The target is a SpoIIAA-like protein from Actinomycetes.

Target sequence: MENWDQWPLLEVSDGDPASVTSALRSATERQTPFAAVVALTTSEPASRGQEARARVRMLMQIRPGLRRWCRGLAFVLEGDLPEKSLRSADKLWGCPTYTTRDLAQARDWARRALAEDA

Starting nanobody, numbered sequentially rather than by an antibody scheme: EVQLLESGGGEVQPGGSLRLSCAASGFIFDVNDMSWYRQAPGKQREWVSTINSDGSTKYAESVKGRFTISRDNAKNTLYLQMSSLRAEDTAVYYCATRIDLLRSFLEAESVEYWGQGTLVTVKP

The two are predicted to dock like this:
């Protein structure tokens, strides 16, 4: 589910990884500063082989646009991530990231990231 | 496209040294752990060493004290300095990485990538 009603704040909920990267690509194609809140689901099996390689290619393709236009990418997760994954997320995505269990915190963080973009 | 290209293999006498290189492209090198594996003829591929994105290192017991893994993030290059080489070190050496995709609540997806390998032969 993609919600563009609060643009330049994009919300993606109940998304699988492919839907999330597709939504982020669409956001970068608008070529204007934005932030995103992504609520990740856990019900889908992990993709393997050619599908997983395609997602790596997609991330590398959209990453320059994220670096240029995305001021913040907030993830809403129900569980904890390893400390290493949290430390490397900004480098992986090419933009500031934030992880929380609380959707309201994610929204507030993302709005502040946009406001700090002079 | 992700590419890993090993070089530096060759023939060497027992007790000798070699330095292997792995040129990496098509991904964000400095956020990923990098590893060396090797496969002797007729044997299963075995782990040799890993260097984490933060620079910390781990070694298989059979190579500890003789091999040194390192990385140069500015050059997107992984190295394996091998010394005190023995006949049992004869193998094809592979550079490998695992790229983690978008993380999920239950489990991160990952994709393994492998180079084509470089042959190291330690003469009897």
């Amino acid at each position: 589910m993609e919600n563009w009603d609060q643009w330049p704040l994009l919300e993606v909920s109940d998304g699988d990884p492919a839907s999330v990267t597709s939504a982020l690509r669409s956001a970068t194609e608008r070529q204007t500063p934005f932030a995103a809140v992504v609520a990740l689901t856990t019900s889908e099996p992990a993709s393997r082989g050619q599908e997983a390689r395609a997602r790596v290619r997609m991330l590398m393709q959209i990453r320059p646009g994220l670096r240029r236009w995305c001021r913040g990418l907030a993830f809403v997760l129900e569980g904890d991530l390893p400390e290493k994954s949290l430390r490397s997320a900004d480098k992986l995505w090419g933009c500031p990231t934030y992880t929380t269990r609380d959707l309201a915190q994610a929204r507030d963080w993302a709005r502040r990231a946009l406001a700090e973009d002079a | 496209e992700v590419q890993l290209l090993e070089s530096g293999g060759g023939e060497v006498q027992p007790g000798g040294s070699l330095r292997l290189s792995c040129a990496a492209s098509g991904f964000i090198f400095d956020v990923n752990d990098m590893s060396w594996y090797r496969q002797a003829p007729g044997k299963q591929r075995e782990w040799v060493s890993t260097i984490n994105s933060d620079g910390s290192t781990k070694y298989a017991e059979s190579v500890k004290g003789r091999f040194t893994i390192s990385r140069d993030n500015a050059k997107n290059t992984l190295y394996l300095q091998m010394s005190s080489l023995r006949a049992e070190d004869t193998a094809v050496y592979y550079c490998a990485t695992r790229i983690d995709l978008l993380r999920s609540f239950l489990e991160a997806e990952s994709v393994e990538y492998w180079g084509q390998g470089t042959l190291v032969t330690v003469k009897p």

All structures and outcomes described here were computed from models of the binding interface, not measured.

The first step mutated the binder's Asp30 to Tyr, Ser53 to Met and Glu109 to Gln, and the variant ranked worse than the start. Asp30 in CDR1 had formed a salt bridge with target Lys91, Ser53 in CDR2 had grazed target Lys84, and Glu109 in CDR3 had hydrogen-bonded to target Ser47. Removing negative charge beside a basic surface may have been costly, but the variant could not be placed reliably. The start remained the working design.

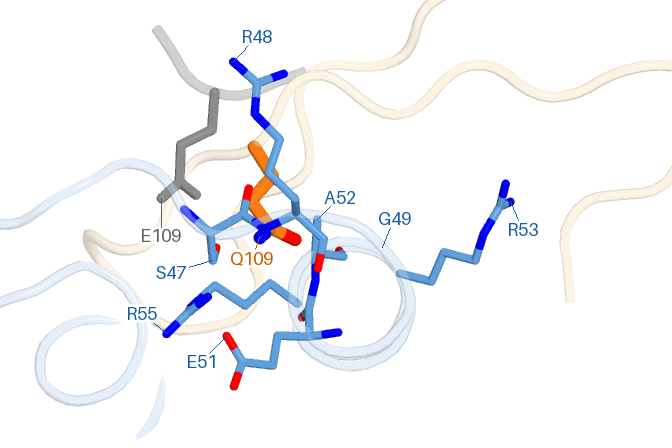
Glu109 to Gln, laid onto the earlier pose near target Ser47 and Arg48, with the old side chain gray, the new one orange and target residues blue. Only one of the repeated predictions is pictured each time, with dashes for its possible hydrogen bonds; the text counts only contacts that most of the models share.

Mutating Leu102 to Tyr in CDR3 was predicted to be harmless, ranking about level with the working design. The leucine had rested against target Leu40 and Phe75, a hydrophobic patch that might also accept an aromatic ring. The tyrosine's own contacts were uncertain, and with nothing gained, the leucine stayed.

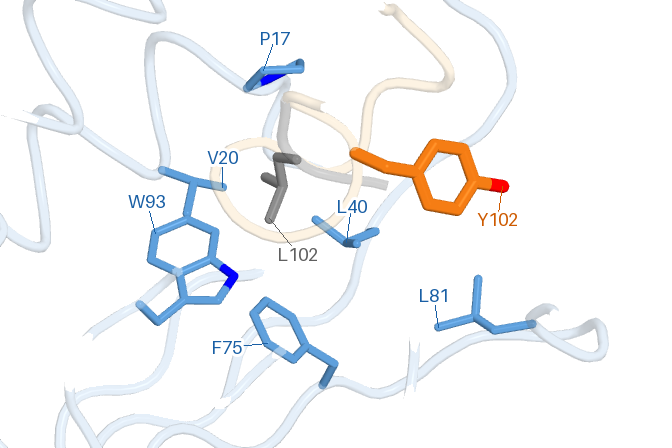
Leu102 to Tyr, overlaid on the earlier pose beside target Leu40, Phe75 and Trp93.

The next step combined Ser53 to Lys, Arg103 to Asn and Phe105 to Ile, and was predicted to destabilize the complex. In CDR3, Phe105 had packed against target Thr42, while Arg103 had only brushed target Leu40. No dependable pose emerged. The lost ring could have mattered, as could a new positive charge near target Lys84.

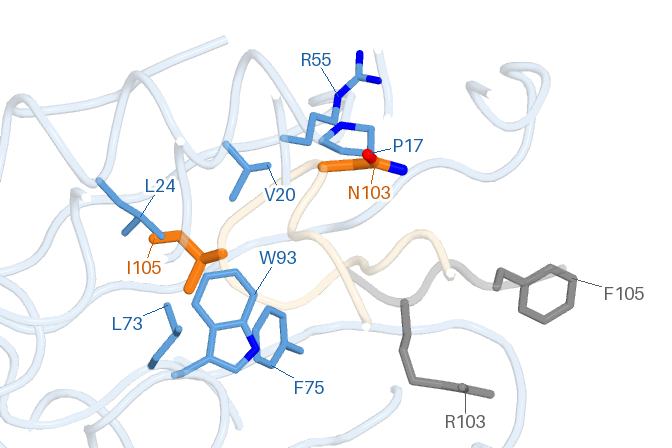
Phe105 to Ile and Arg103 to Asn on the earlier pose, with target Val20, Phe75 and Trp93.

Ile28 to Ser, paired with Leu106 to Tyr, ranked worse. Ile28 in CDR1 had lain against target Met60 and Arg63, whereas Leu106 in CDR3 had scarcely reached target Thr42. A small, polar serine offers little surface to a methionine or to the carbon stem of an arginine. That was a plausible cost, though the pose was uncertain and the tyrosine might also have contributed.

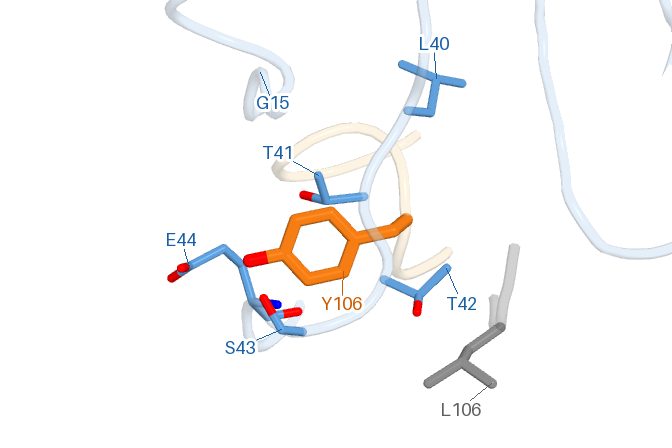
Leu106 to Tyr, superimposed on the earlier pose near target Leu40, Thr41 and Thr42.

Changing Leu101 to Ile and Val111 to Trp, both in CDR3, was predicted to be harmful. These residues had met the same target helix, Leu101 at the target's Arg55 and Val56, and Val111 at its Ala52, Arg53 and Val56. Isoleucine branches closer to the backbone than leucine, and tryptophan is far bulkier than valine. Either could have spoiled the fit, but the model was too uncertain to show it.

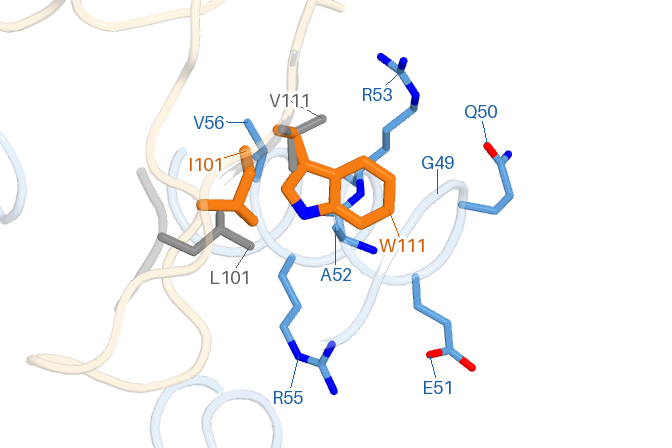
Leu101 to Ile and Val111 to Trp on the earlier pose, beside target Ala52, Arg53, Arg55 and Val56.

A variant carrying Leu101 to Asn, Arg103 to Lys and Ser104 to Gly also ranked worse. Leu101 had supplied packing against target Arg55 and Val56, while the other two had only skimmed the area around target Leu40. Asparagine is more polar than leucine and glycine can loosen a loop, although neither explanation could be checked without a trustworthy pose.

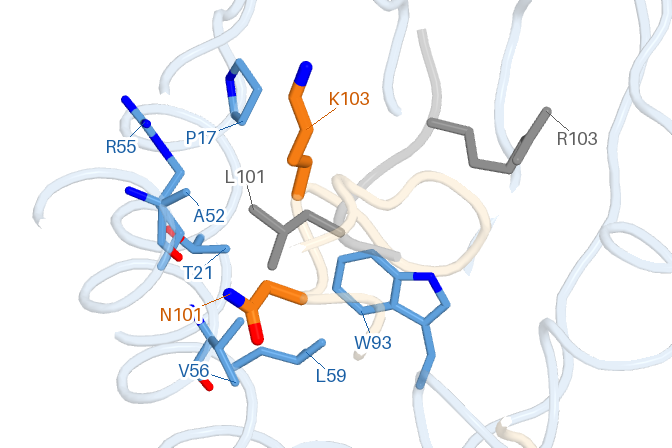
Arg103 to Lys and Leu101 to Asn on the earlier pose, with target Arg55, Val56 and Trp93.

Together, Asp33 to Gln, Arg103 to Phe and Val111 to Trp were predicted to destabilize the complex. Asp33 in CDR1 had formed a salt bridge with target Lys84, which a neutral glutamine cannot reproduce. The new arrangement was unresolved. Tryptophan at binder position 111 had now appeared in two poorer variants, suggesting limited room against the target helix, though it had not been tested alone.

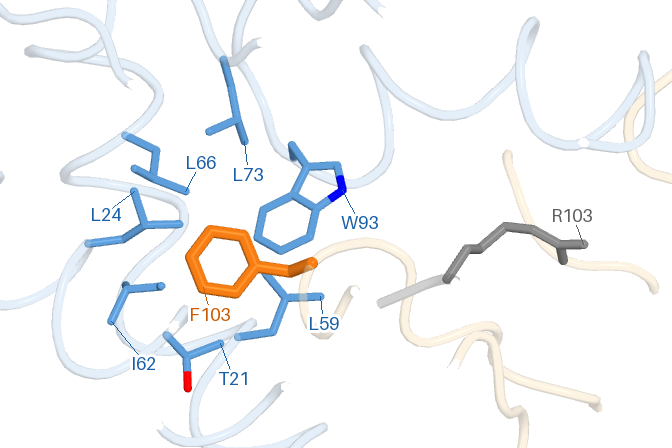
Arg103 to Phe, laid onto the earlier pose among target Leu24, Leu59 and Trp93.

The following step introduced Val31 to Gln, Leu101 to Trp and Arg103 to Lys, and ranked worse. Val31 in CDR1 had leaned on target Lys91, whose long carbon chain can act as a nonpolar partner despite its charged tip. Added polarity there, or added bulk beside target Val56, might have been responsible, but the variant's contacts could not be established.

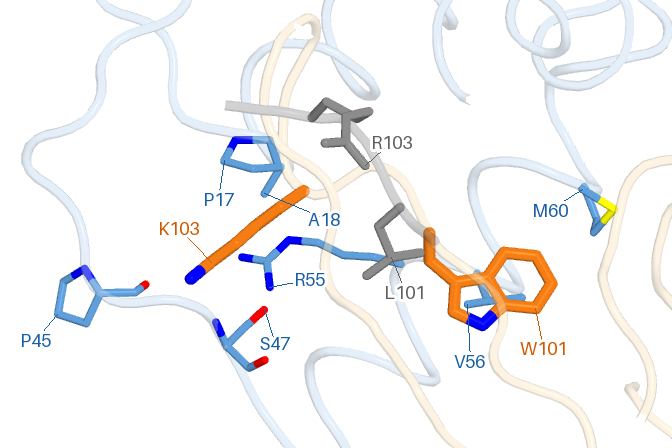
Leu101 to Trp and Arg103 to Lys on the earlier pose, near target Pro17, Arg55 and Val56.

Lys58 to Glu with Arg103 to Pro left the ranking about the same. Binder position 58 in CDR2 made no consistent contact with either charge, and position 103 traded a faint touch on target Leu40 for one on target Trp93. Elsewhere, binder Val111 lost its packing against target Val56. Both mutated sites seemed peripheral in this design, and neither mutation was kept.

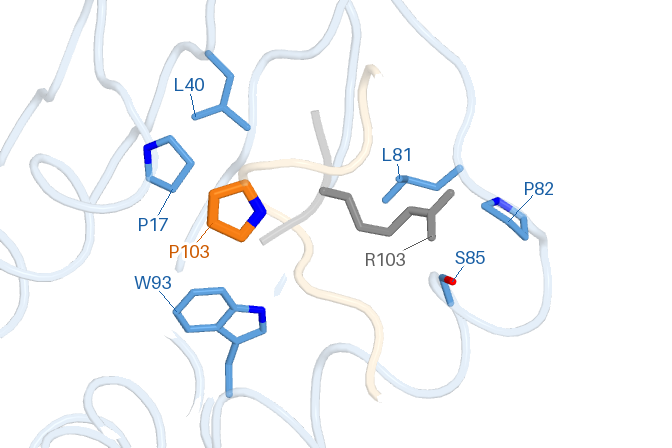
Arg103 to Pro, with target Leu40, Leu81 and Trp93.

Mutating Leu101 to Pro and Phe105 to His was predicted to be harmless, but brought no gain and was not adopted. The original side chains had packed on the target, Leu101 against its Arg55 and Val56 and Phe105 against its Thr42. With no reliable pose, the contacts did not explain this tolerance. It did caution against blaming earlier setbacks simply on the loss of Leu101.

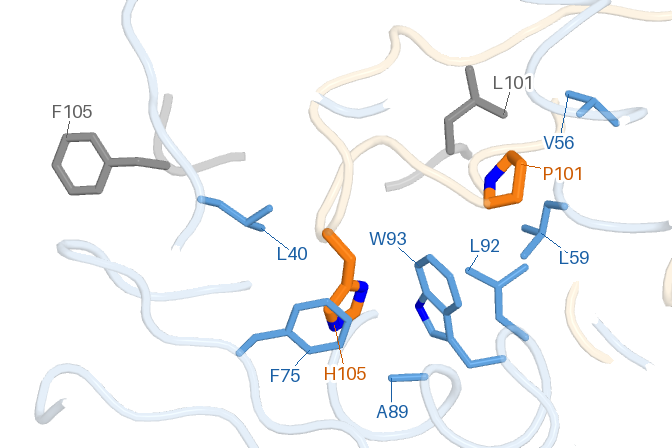
Phe105 to His and Leu101 to Pro on the earlier pose, with target Val56, Phe75 and Trp93.

When Val31 to Trp was combined with Phe105 to Asn, the design ranked worse. A compact side chain against target Lys91 became very large, and the ring against target Thr42 became a small amide. Crowding and lost packing were both possible, but the placement was too doubtful to distinguish them. The working design was still the starting sequence.

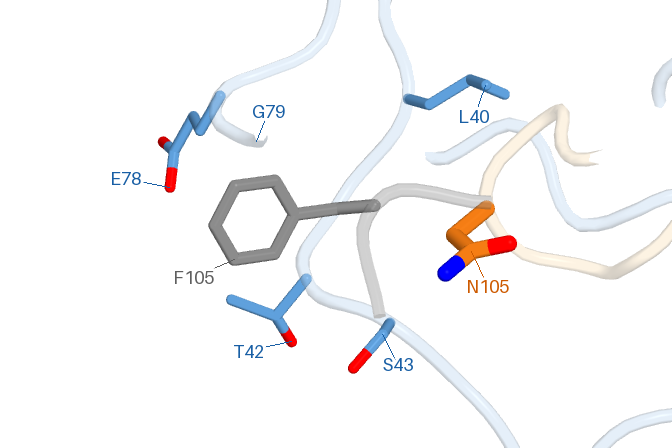
Phe105 to Asn, near target Leu40, Thr42 and Ser43.

Ile28 to Val and Tyr113 to Gln together ranked far better, and this variant became the working design. Val28 kept the contact with target Arg63 and exchanged target Met60 for Leu92. In CDR3, Tyr113 had packed against target Arg53, whereas Gln113 hydrogen-bonded to it, a natural pairing of an amide acceptor with an arginine donor. Binder Glu107 also gained packing on target Ala46, while binder Ile99 and Val111 lost theirs on target Val56. A closer fit in CDR1, the new hydrogen bond or both could have produced the gain.

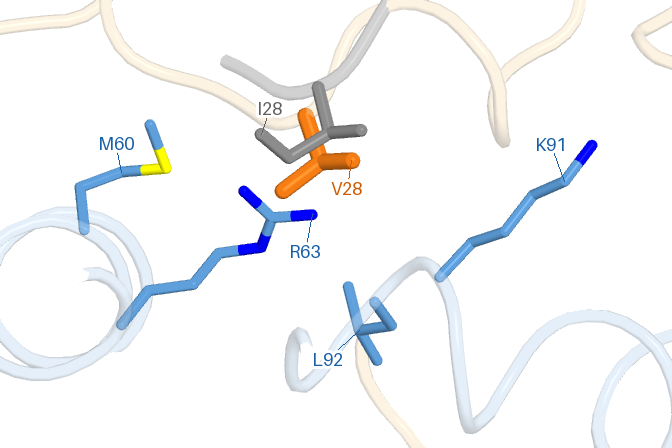
Ile28 to Val, among target Met60, Arg63, Lys91 and Leu92.

On this new background, Asp30 to Arg with Arg103 to Lys was predicted to be very harmful. Asp30 had by now been only lightly touching target Lys91, as had Arg103 with target Leu81, and the variant had no convincing pose. Such faint contacts did not account for so large a drop. Charges act over a distance, however, so an arginine near target Lys91 may have been repelled.

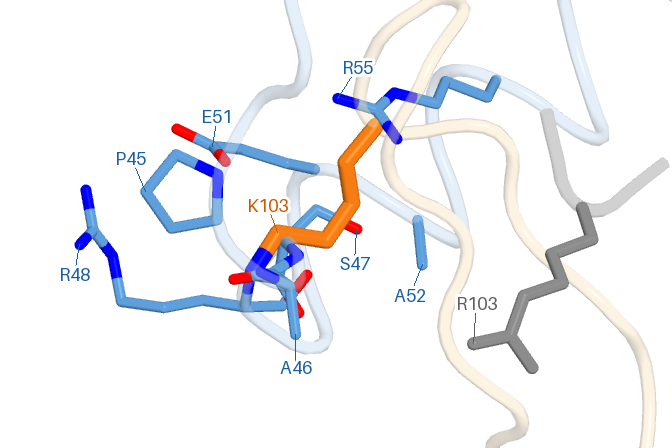
Arg103 to Lys, overlaid on the earlier pose near target Ala46, Ser47 and Arg55.

Returning Val28 to Ile while mutating Asp100 to Asn ranked far worse. Ile28 packed against target Leu59, Met60 and Arg63, giving up the valine's contact with target Leu92. Asn100 in CDR3 grazed target Val56, where the aspartate had lacked a steady partner.

The whole binder also shifted. Its Asp30 gained salt bridges with target Arg63 and Arg67, and its Leu101 moved from target Val56 to Arg53. Meanwhile, its Asp33 lost the bridge to target Lys84, and its Val31 came away from target Ser88. New salt bridges therefore did not guarantee a better interface. The result was consistent with a preference for valine at position 28, though Asn100 could also have been responsible.

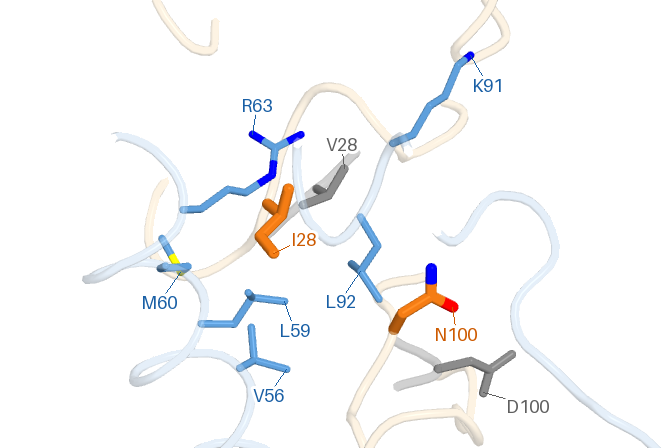
Val28 to Ile and Asp100 to Asn, with target Val56, Leu59, Met60, Arg63 and Leu92.

Ser104 to Glu, made alone, was predicted to be harmless and no more. The serine had just reached target Leu40 and Leu81, and the longer glutamate packed against target Phe75 and Leu77. The cost of bringing a charge into hydrophobic surroundings may have cancelled the extra packing. The working design stayed unchanged.

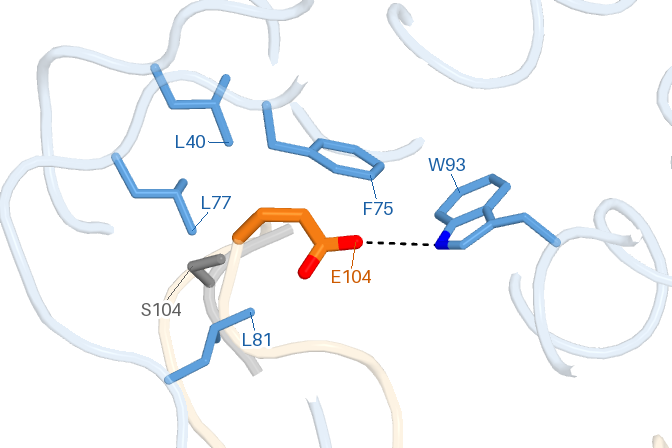
Ser104 to Glu, beside target Leu40, Phe75, Leu77 and Leu81.

A step combining Ser104 to Pro, Glu107 to Gly and Gln113 to Asp was predicted to stabilize the complex, and all three mutations were carried forward. Pro104 lightly touched target Leu40, Leu77 and Ser85. Gly107 replaced the glutamate's packing on target Pro45 and Ala46 with a backbone-to-backbone hydrogen bond to target Ser47, and Asp113 turned the hydrogen bond with target Arg53 into a salt bridge.

Neighbouring CDR3 residues changed partners too. Binder Leu102 left target Leu81 and Trp93 and took over target Val56 from binder Leu101, while binder Phe105 gained target Ala89 and binder Leu106 gained target Leu59. Proline restricts a backbone and glycine permits unusual turns, so the pair may have helped the loop settle into a better-fitting shape.

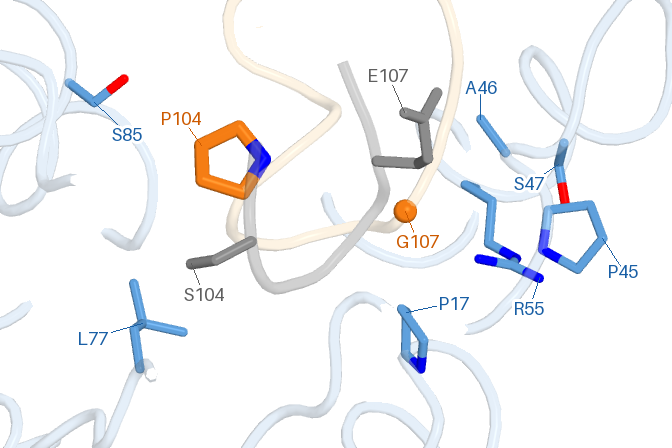
Glu107 to Gly and Ser104 to Pro, with target Ala46, Ser47, Leu77 and Ser85.

Reverting Asp113 to Gln ranked better still and gave the next working design. The salt bridge with target Arg53 became a hydrogen bond again. Glutamine is longer and cheaper to strip of water than aspartate, which may have outweighed the charge attraction. This single mutation also clarified the preceding step: its gain belonged to Pro104, Gly107 or both, since the design did better without the aspartate.

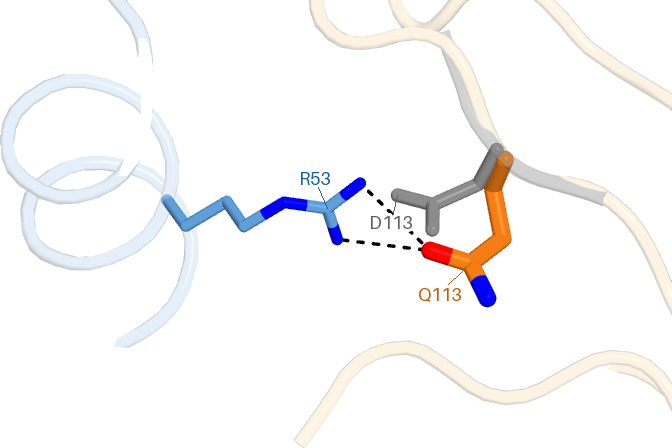
Asp113 to Gln, facing target Arg53.

Mutating Phe27 to Thr in CDR1 was predicted to destabilize the complex greatly, and was not kept. The phenylalanine had made only glancing contact with target Val56 and Met60, and the threonine retained just the latter. Binder Val31 lost its packing on target Ser88, although binder Gly107 gained a backbone hydrogen bond to target Ser47. These modest changes hardly explained the size of the effect. The ring may have supported the shape of CDR1 from within.

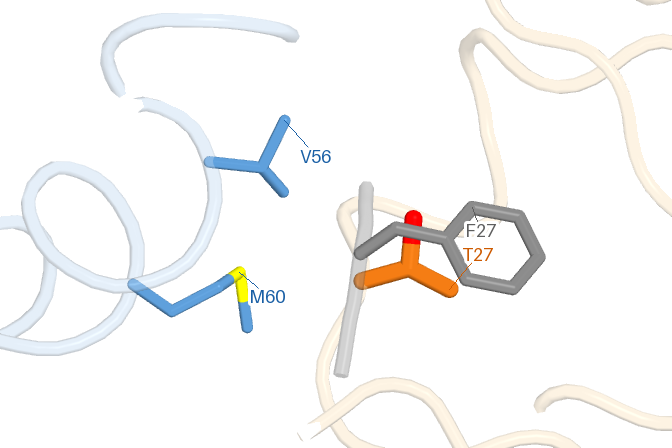
Phe27 to Thr, near target Val56 and Met60.

The best design overall carried Ile28 to Val, Ser104 to Pro, Glu107 to Gly and Tyr113 to Gln. It ranked far better than the start, and its interface was predicted with confidence.

Final sequence: EVQLLESGGGEVQPGGSLRLSCAASGFVFDVNDMSWYRQAPGKQREWVSTINSDGSTKYAESVKGRFTISRDNAKNTLYLQMSSLRAEDTAVYYCATRIDLLRPFLGAESVEQWGQGTLVTVKP

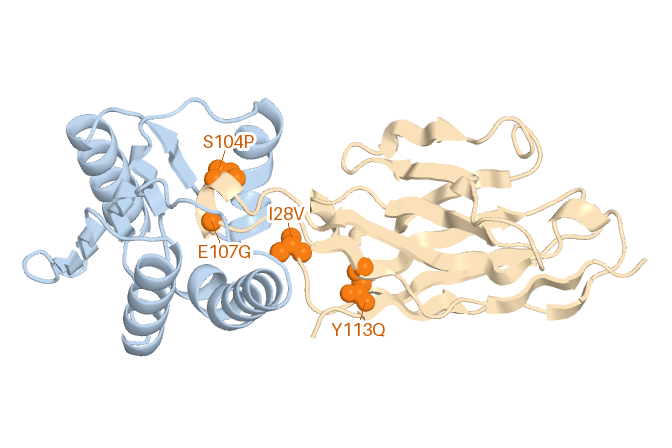
The whole final complex, with the target pale blue, the binder pale orange and the side chains that differ from the start as orange spheres.

Against this target, the predictions favored compact nonpolar side chains in CDR1, with Val28 on target Arg63 and Leu92, and Val31 on target Ser88, Lys91 and Leu92. Beside them, the best binder retained an acidic Asp33 for target Lys84, and an aromatic Phe27 that mattered far more than its light contacts suggested.

In CDR3, they favored a loop containing Pro104 and Gly107 that presented hydrophobic side chains to the target. Leu102 met target Val56, Pro104 met target Leu81, Phe105 lay among target Phe75, Leu81, Ala89 and Trp93, and Leu106 reached target Leu59 and Trp93. The binder's backbone supplied hydrogen bonds, from positions 106 and 107 to target Arg55, from 107 and 109 to target Ser47, and from 112 to target Arg53. That arginine also met the binder's small Val111 and its neutral Gln113, which was preferred to aspartate.

The predictions argued most directly against threonine at binder position 27 and aspartate at 113. More tentatively, because those mutations came in groups, they disfavored removing the acids at 30 and 33, placing serine or isoleucine at 28, and putting tryptophan at 31 or 111.